# Fitting a Helical Minibinder to a Bacterial Nuclease-Like Protein

How can two helices grip a surface made largely of loops? The site on our target, a bacterial PD-(D/E)XK endonuclease-like domain-containing protein, mixes greasy side chains that favor burial with backbone groups and charges that need polar partners.

Target sequence: MNKYQQRKEKSRYNPNSKQPFKLSRSKIDLFLECPRCFYLDRRLGLGRPSMPGFALNSAVDQLLKNEFDLLRQNGEKHELMNQYGIDAIPFNHPDLPEWRDDHYRFKGASTLHRPTNLEICGIIDDVWVNKKGELLIVDYKSTSTSQEISLDDEYKQGYKKQLEIYQWIFRQKGFKVNKTGYFVFANAGRNRPKFDGRLEFELMILSHEGDDSWVEPTIIKIKKCLESEDIPAPSPDCEFCKYRQLIKQKEK

Starting binder, 64 residues: NEELYQQLAHYQEFLAQVQGMLAEAESNGGATPEYIDYLKAMVAMAQIQIRKIQRWIREKEAKQ

In silico complex, binder last:
Amino acid sequence: MNKYQQRKEKSRYNPNSKQPFKLSRSKIDLFLECPRCFYLDRRLGLGRPSMPGFALNSAVDQLLKNEFDLLRQNGEKHELMNQYGIDAIPFNHPDLPEWRDDHYRFKGASTLHRPTNLEICGIIDDVWVNKKGELLIVDYKSTSTSQEISLDDEYKQGYKKQLEIYQWIFRQKGFKVNKTGYFVFANAGRNRPKFDGRLEFELMILSHEGDDSWVEPTIIKIKKCLESEDIPAPSPDCEFCKYRQLIKQKEK
Amino acid sequence: NEELYQQLAHYQEFLAQVQGMLAEAESNGGATPEYIDYLKAMVAMAQIQIRKIQRWIREKEAKQ
Repeated sequence: MNKYQQRKEKSRYNPNSKQPFKLSRSKIDLFLECPRCFYLDRRLGLGRPSMPGFALNSAVDQLLKNEFDLLRQNGEKHELMNQYGIDAIPFNHPDLPEWRDDHYRFKGASTLHRPTNLEICGIIDDVWVNKKGELLIVDYKSTSTSQEISLDDEYKQGYKKQLEIYQWIFRQKGFKVNKTGYFVFANAGRNRPKFDGRLEFELMILSHEGDDSWVEPTIIKIKKCLESEDIPAPSPDCEFCKYRQLIKQKEK
Repeated sequence: NEELYQQLAHYQEFLAQVQGMLAEAESNGGATPEYIDYLKAMVAMAQIQIRKIQRWIREKEAKQ
């Protein structure tokens, strides 16, 4: 077994272990997309190949973090919050660097779900707090469009579920969490006459009234999936499972 | 649709890069079968993502 395969073996769910098993938000997303792909990835170490991220989006996320950290340090509102009528400030907490994974330790915000012995974790972008002491979960998004930005697009529905998982995690950690969460969209303009080594962004806020009631039942289903010796059926629309089946047939 | 077209271009560029890597690996007698299979899976995954984005574009444009 080569070194890559040894690392995959160490990250696999072991049904005979009593140690908590770490389950990230992105793996919850994978389960929702396709239970078979999830099982192959987490139980058998046979995950999908990694796809590249968007490097510019990471830079924008870092700059937004820096900007809100200046306000957090001084207990001040962002001007954007006033524009949108949001009565909150950036939340100041000693664990925030860990929740955001500022040092690339791959921990994030986490909570142990005792009924399943799964440690549910995720890396957040930001958290704000209102006057009632309720946390408001915040996620940064980058885009470039002349069209109105909406959370109703089919390809954005995953953003809502991501936010709701984070709301659930922070409630399990003992915080009061408002059902309203926010997306801070950085929308890059393309109308400048020259590049000049700059992109100009217009910031906007969209809100989402989250419902986390689906999260715990899903975690319970995930545990049952991980415990099973049977590979679950794929989602009907899972094209990667169709690809795997085609390759298996051709290799016979 | 500008967002979806940007995503499409991103994955098309990635697909072209991985296809070039696969072609080099297949012409290079030193590449392992496991590495070639990994590259083939990456090509497939990129093509799947591109088809998904193209479907989203068609659906959104049909509503306009």

All structures and binding outcomes here come from a prediction model, not from measurement. Each mutant is built on and compared with the reference, the best design so far. Replacements are always in the binder.

## Around the target's proline-rich loop

Alanine 46 only grazes target Met51. What happens if we change alanine 46 to tyrosine?

Result: Predicted binding is reduced. The model cannot place this mutant reliably; perhaps the ring lacks room.

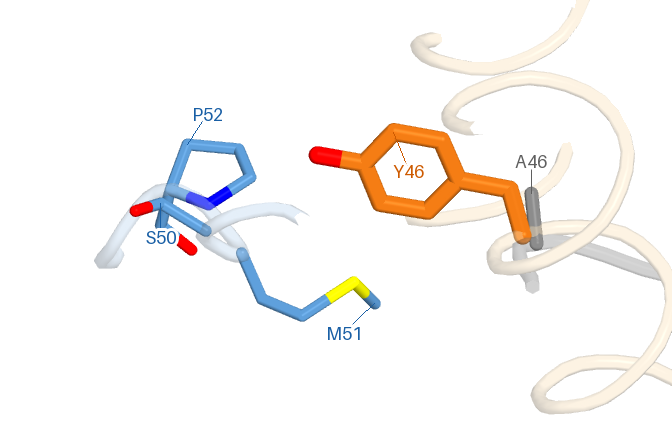
Alanine 46 to tyrosine, with the old side chain gray, the new one orange, and target Ser50, Met51 and Pro52 blue. Each close-up shows one of several predicted models, with close polar atoms joined by dashes; some don't hold up in repeat predictions, and the text doesn't count them.

Binder Phe14 rests on target Met51 and Pro52, and binder Tyr38 on target Pro49. What about phenylalanine 14 to leucine with tyrosine 38 to arginine?

Result: The pair is expected to hurt, and its placement is uncertain. Rings often stack well against proline, but either replacement could be responsible.

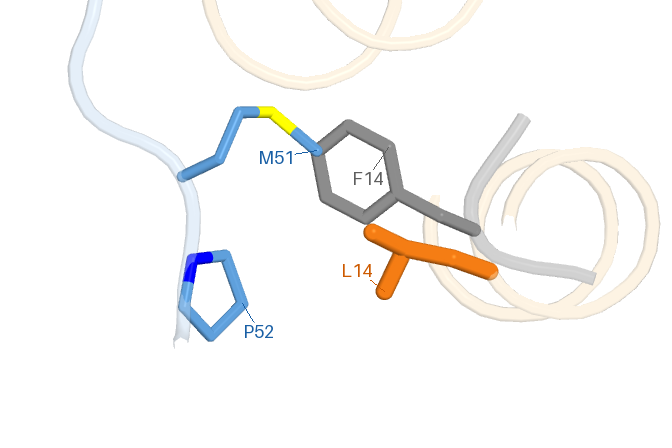
Phenylalanine 14 to leucine, beside target Met51 and Pro52.

Binder Tyr35 makes no lasting contact with the target. Does tyrosine 35 to glutamate matter?

Result: Predicted binding is improved, and this mutant becomes the reference. Glu35 makes no lasting contact either, so the effect may be indirect: binder Tyr38 gains a hydrogen bond to the backbone of target Ser50.

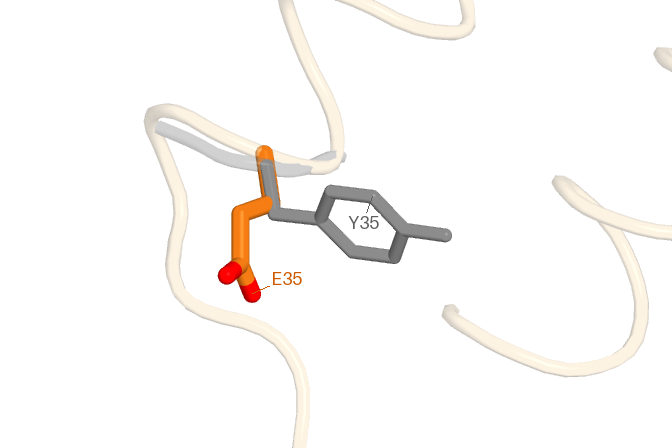
Tyrosine 35 to glutamate, with no target residue near enough to draw.

Binder Phe14 covers target Met51 and Pro52, while binder Pro33 has no regular partner. What follows from phenylalanine 14 to tyrosine with proline 33 to lysine?

Result: A large predicted gain, and both replacements are carried forward. Tyr14 keeps the ring's contacts, Lys33 forms a salt bridge with target Glu251, and binder Gln49 meets target Met51, though the Tyr38 hydrogen bond lapses. Charge pairing plausibly contributes, but neither replacement can be credited alone.

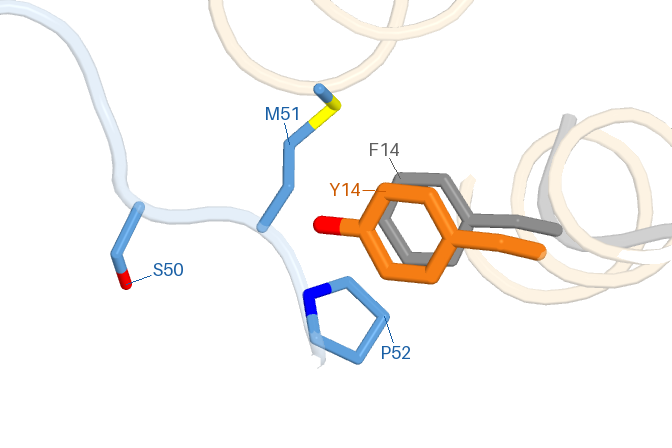
Phenylalanine 14 to tyrosine, beside target Ser50, Met51 and Pro52.

Binder Met42 lies against target Pro49. How does methionine 42 to phenylalanine fare?

Result: By the model, this mutant is far less likely to bind. No dependable arrangement emerges; a rigid ring may not fit where flexible methionine does.

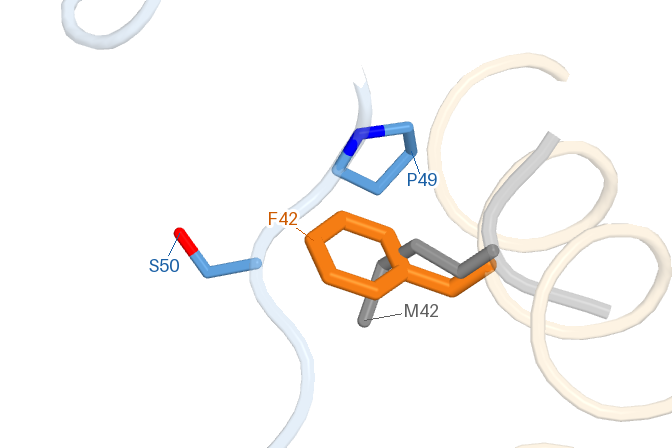
Methionine 42 to phenylalanine, near target Pro49 and Ser50.

## Near the binder's termini

Binder Gln7 brushes target Tyr155. What does glutamine 7 to glutamate do?

Result: Predicted binding is reduced. Glu7 only skims target Phe54, and an unpaired charge probably suits these aromatic surroundings poorly.

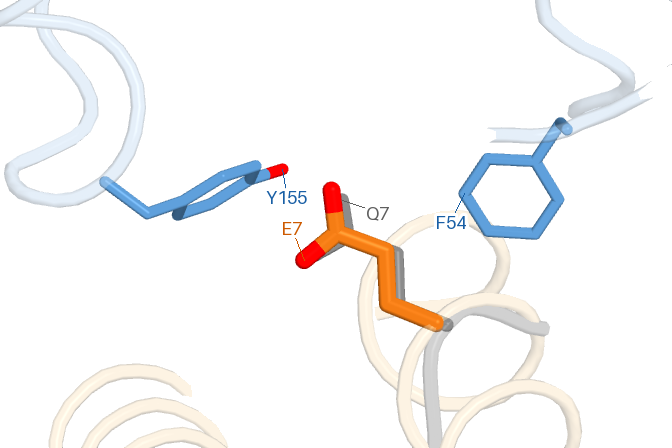
Glutamine 7 to glutamate, with target Phe54 and Tyr155.

Binder Glu59 sits close to target Glu154. What do you expect from glutamate 59 to arginine?

Result: The replacement is expected to help and joins the reference. Arg59 forms a salt bridge with Glu154, likely turning repulsion into attraction. Binder Arg55 also pairs with target Glu239.

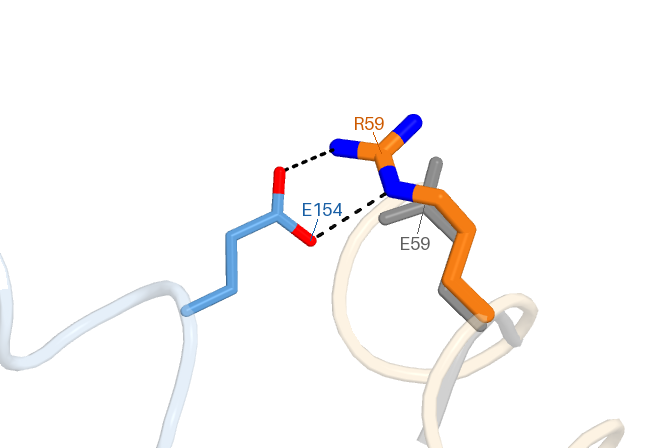
Glutamate 59 to arginine, beside target Glu154.

Binder Glu3 hydrogen-bonds to target Thr143 and Tyr155 and pairs with Lys156; binder His10 touches target Phe54 and bonds to the Gly53 backbone. What about glutamate 3 to tryptophan with histidine 10 to valine?

Result: A large predicted loss, with no trustworthy placement. The new side chains presumably cannot reproduce those polar links, though their separate effects are unknown.

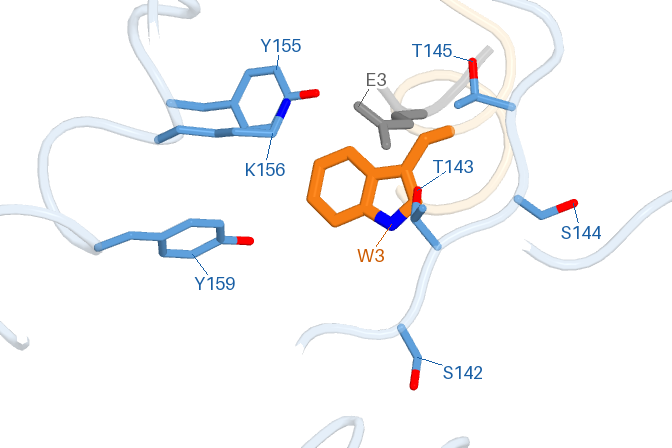
Glutamate 3 to tryptophan, among target Thr143, Thr145, Tyr155 and Lys156.

Binder Glu2 hydrogen-bonds to target Thr145 and Ser146. Where does glutamate 2 to leucine lead?

Result: Predicted binding is reduced. Leu2 touches target Ser144 and Arg190, while binder Glu3 loses its salt bridge to target Lys156. Nonpolar contact seems a poor exchange for the hydrogen bonds.

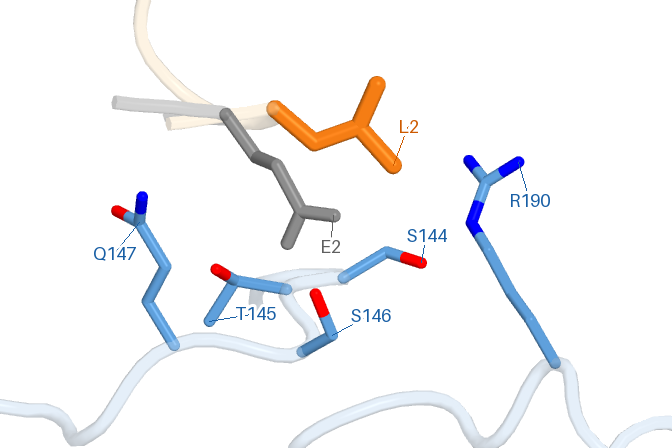
Glutamate 2 to leucine, near target Ser144, Thr145, Ser146 and Arg190.

## Along both helices

Binder Gln6 bonds to the backbone of target Ser144, and binder Ala41 touches target Pro49 and Phe240. What comes of glutamine 6 to glutamate with alanine 41 to tyrosine?

Result: A predicted loss, although Glu6 pairs with target Arg190 and Tyr41 hydrogen-bonds to target Arg244. On the first helix, binder Gln7 leaves target Phe54, and binder His10 and Tyr11 lose their bonds to the target backbone at Gly53 and Pro52, respectively. His10 bonds to Pro52 instead. These first-helix loop contacts may outweigh the new ones.

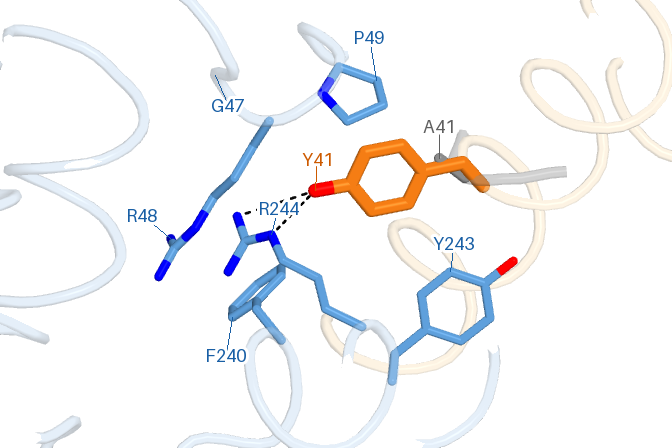
Alanine 41 to tyrosine, among target Arg48, Pro49, Tyr243 and Arg244.

In the current reference, Gln7 leans on target Phe54. How about glutamine 7 to phenylalanine?

Result: Predicted binding is essentially unchanged, so Gln7 stays. Phe7 touches target Phe54 and Tyr155, but binder Tyr11 loses its hydrogen bonds to the target backbone, perhaps an even trade.

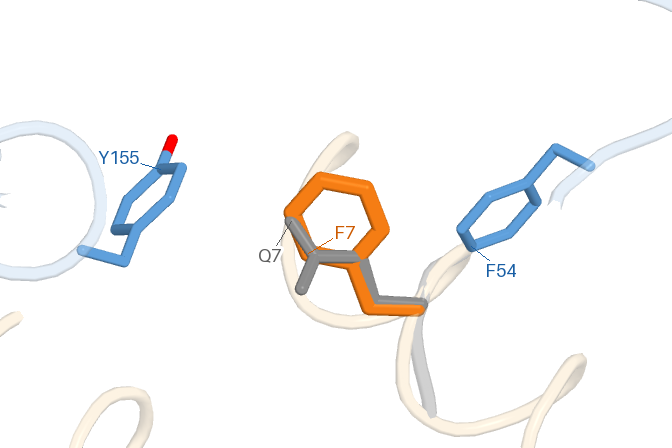
Glutamine 7 to phenylalanine, with target Phe54 and Tyr155.

What does alanine 41 to arginine do, where the methyl group meets target Pro49 and Phe240?

Result: It is expected to hurt greatly. Arg41 keeps Pro49 but loses Phe240, and the first-helix loop contacts go too, suggesting that the long side chain displaces the binder.

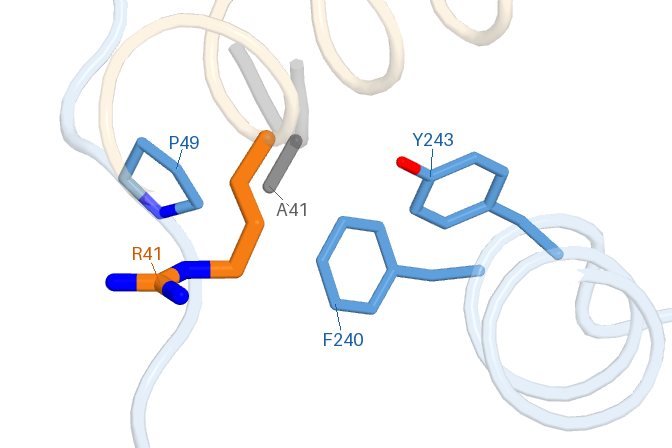
Alanine 41 to arginine, near target Pro49, Phe240 and Tyr243.

Binder Lys33 and Lys60 pair with target Glu251 and Asp153, respectively. What if we combine lysine 33 to tyrosine with lysine 60 to glutamate?

Result: The mutant is less likely to bind, by the model. Tyr33 finds no stable partner, Glu60 faces a like charge in Asp153, and the first-helix loop contacts disappear. Poorer charge matching is a likely cause.

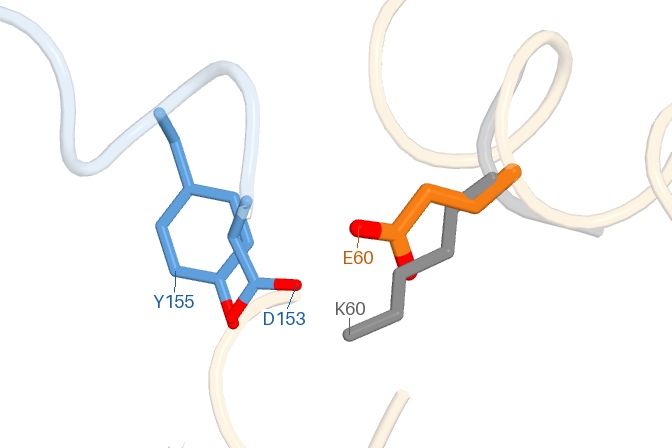
Lysine 60 to glutamate, beside target Asp153 and Tyr155.

Binder Tyr14 covers target Met51 and Pro52, while binder Ala41 meets target Pro49 and Phe240. How does tyrosine 14 to tryptophan fare with alanine 41 to isoleucine?

Result: Predicted binding is sharply reduced. Trp14 retains its partners, but Ile41 misses Phe240 and the first-helix loop contacts are lost. Extra bulk at either position could explain it.

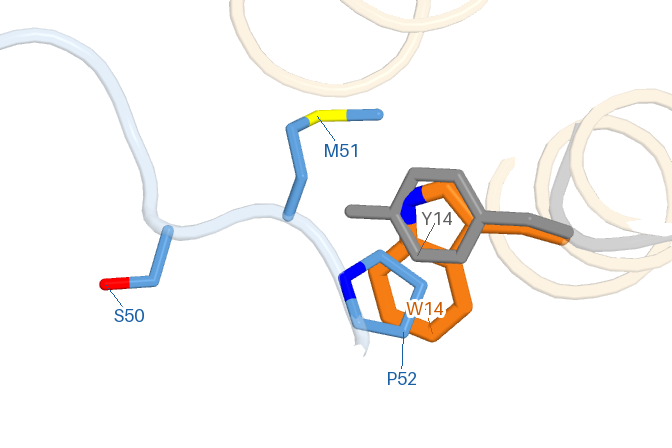
Tyrosine 14 to tryptophan, beside target Ser50, Met51 and Pro52.

And tyrosine 14 to lysine alone, over the same target Met51 and Pro52?

Result: A large predicted loss. Lys14 touches only Pro52, and binder Tyr11 also leaves target Met51. A narrow, charged chain probably covers this greasy patch less well than a ring.

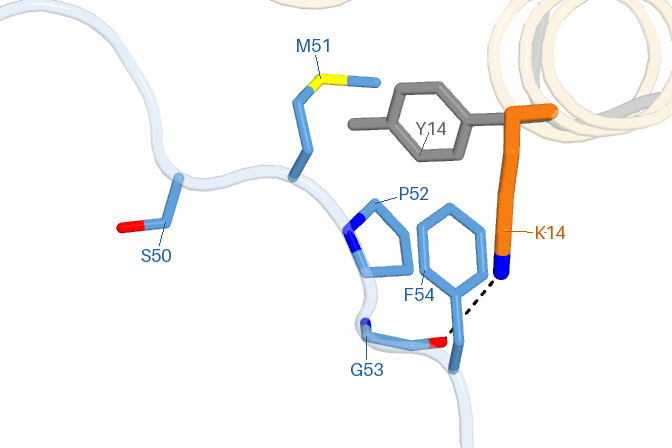
Tyrosine 14 to lysine, near target Met51, Pro52 and Phe54.

## Facing the target's C-terminal region

Binder Ala44 sits against target Tyr243. What follows from alanine 44 to methionine?

Result: The model finds binding much less likely. Met44 reaches target Phe240 as well, yet the first-helix loop contacts break, as though the larger residue shifts the whole binder.

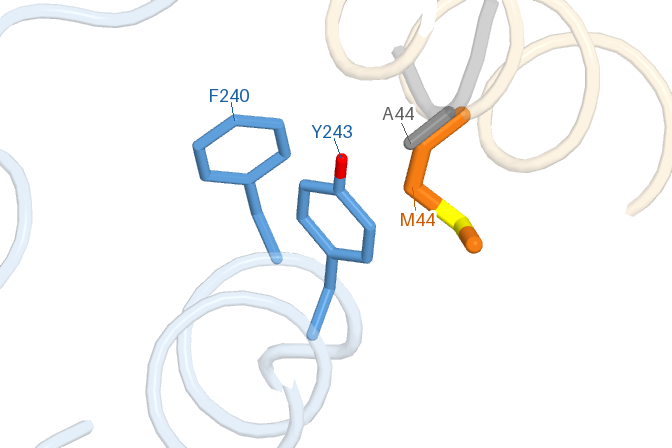
Alanine 44 to methionine, with target Phe240 and Tyr243.

Back beside target Pro49 and Phe240, what about alanine 41 to tryptophan?

Result: Predicted binding is greatly reduced. Trp41 keeps both partners and adds target Tyr243 and Arg244, but the first-helix loop contacts vanish. Every mutant enlarging position 41 shares that loss, which points to size.

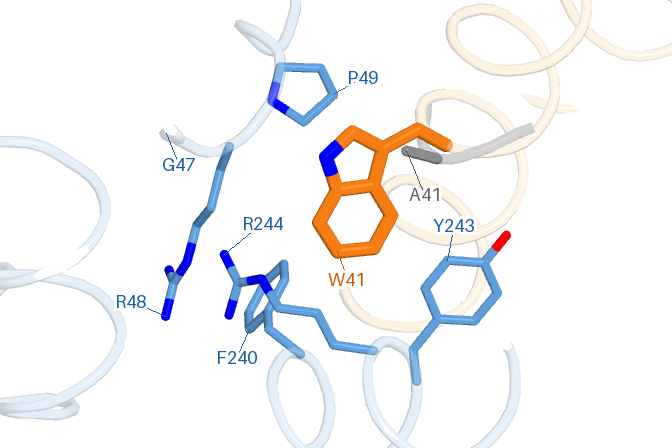
Alanine 41 to tryptophan, among target Pro49, Phe240, Tyr243 and Arg244.

Binder Lys33 pairs with target Glu251, and binder Glu34 just reaches target Gln5. What do lysine 33 to serine and glutamate 34 to histidine do together?

Result: They are expected to hurt. Neither new residue holds a target contact, and binder Tyr11 leaves target Phe54. The missing salt bridge may be responsible, though its effect is not isolated.

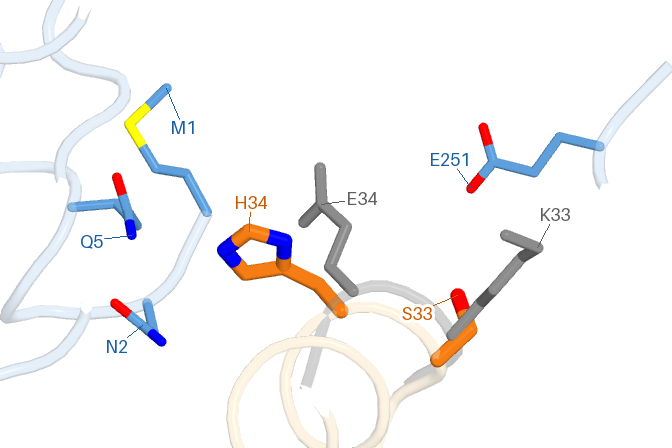
Lysine 33 to serine and glutamate 34 to histidine, with target Gln5 and Glu251.

## The whole interface

The best design combines tyrosine 35 to glutamate, phenylalanine 14 to tyrosine, proline 33 to lysine and glutamate 59 to arginine. Its interface is confidently modelled, and predicted binding is greatly improved over the start.

Final binder: NEELYQQLAHYQEYLAQVQGMLAEAESNGGATKEEIDYLKAMVAMAQIQIRKIQRWIRRKEAKQ

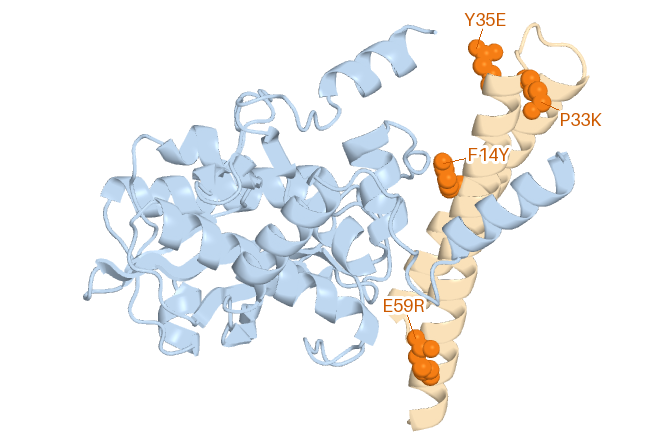
The final complex, with the target pale blue, the binder pale orange and side chains differing from the start as orange spheres.

So what does this target want? At the center, the predictions favor binder Tyr11, Tyr14, Tyr38, Met42 and Met45 covering the target loop from Pro49 to Phe54, with a six-membered ring at 14 and a flexible chain at 42. They favor hydrogen-bonding side chains at binder positions 2, 3 and 10.

Around the edges, they favor positive charge facing target acids: most clearly binder Arg59 at Glu154, and probably binder Lys33 at Glu251 and Lys60 at Asp153. Binder Glu35 is preferred too, without a direct contact to explain why.

The predictions argue against lysine at binder position 14, glutamate at 7, and enlarging the alanines at 41 and 44, where added local contact appears to cost the first helix its hold on the loop.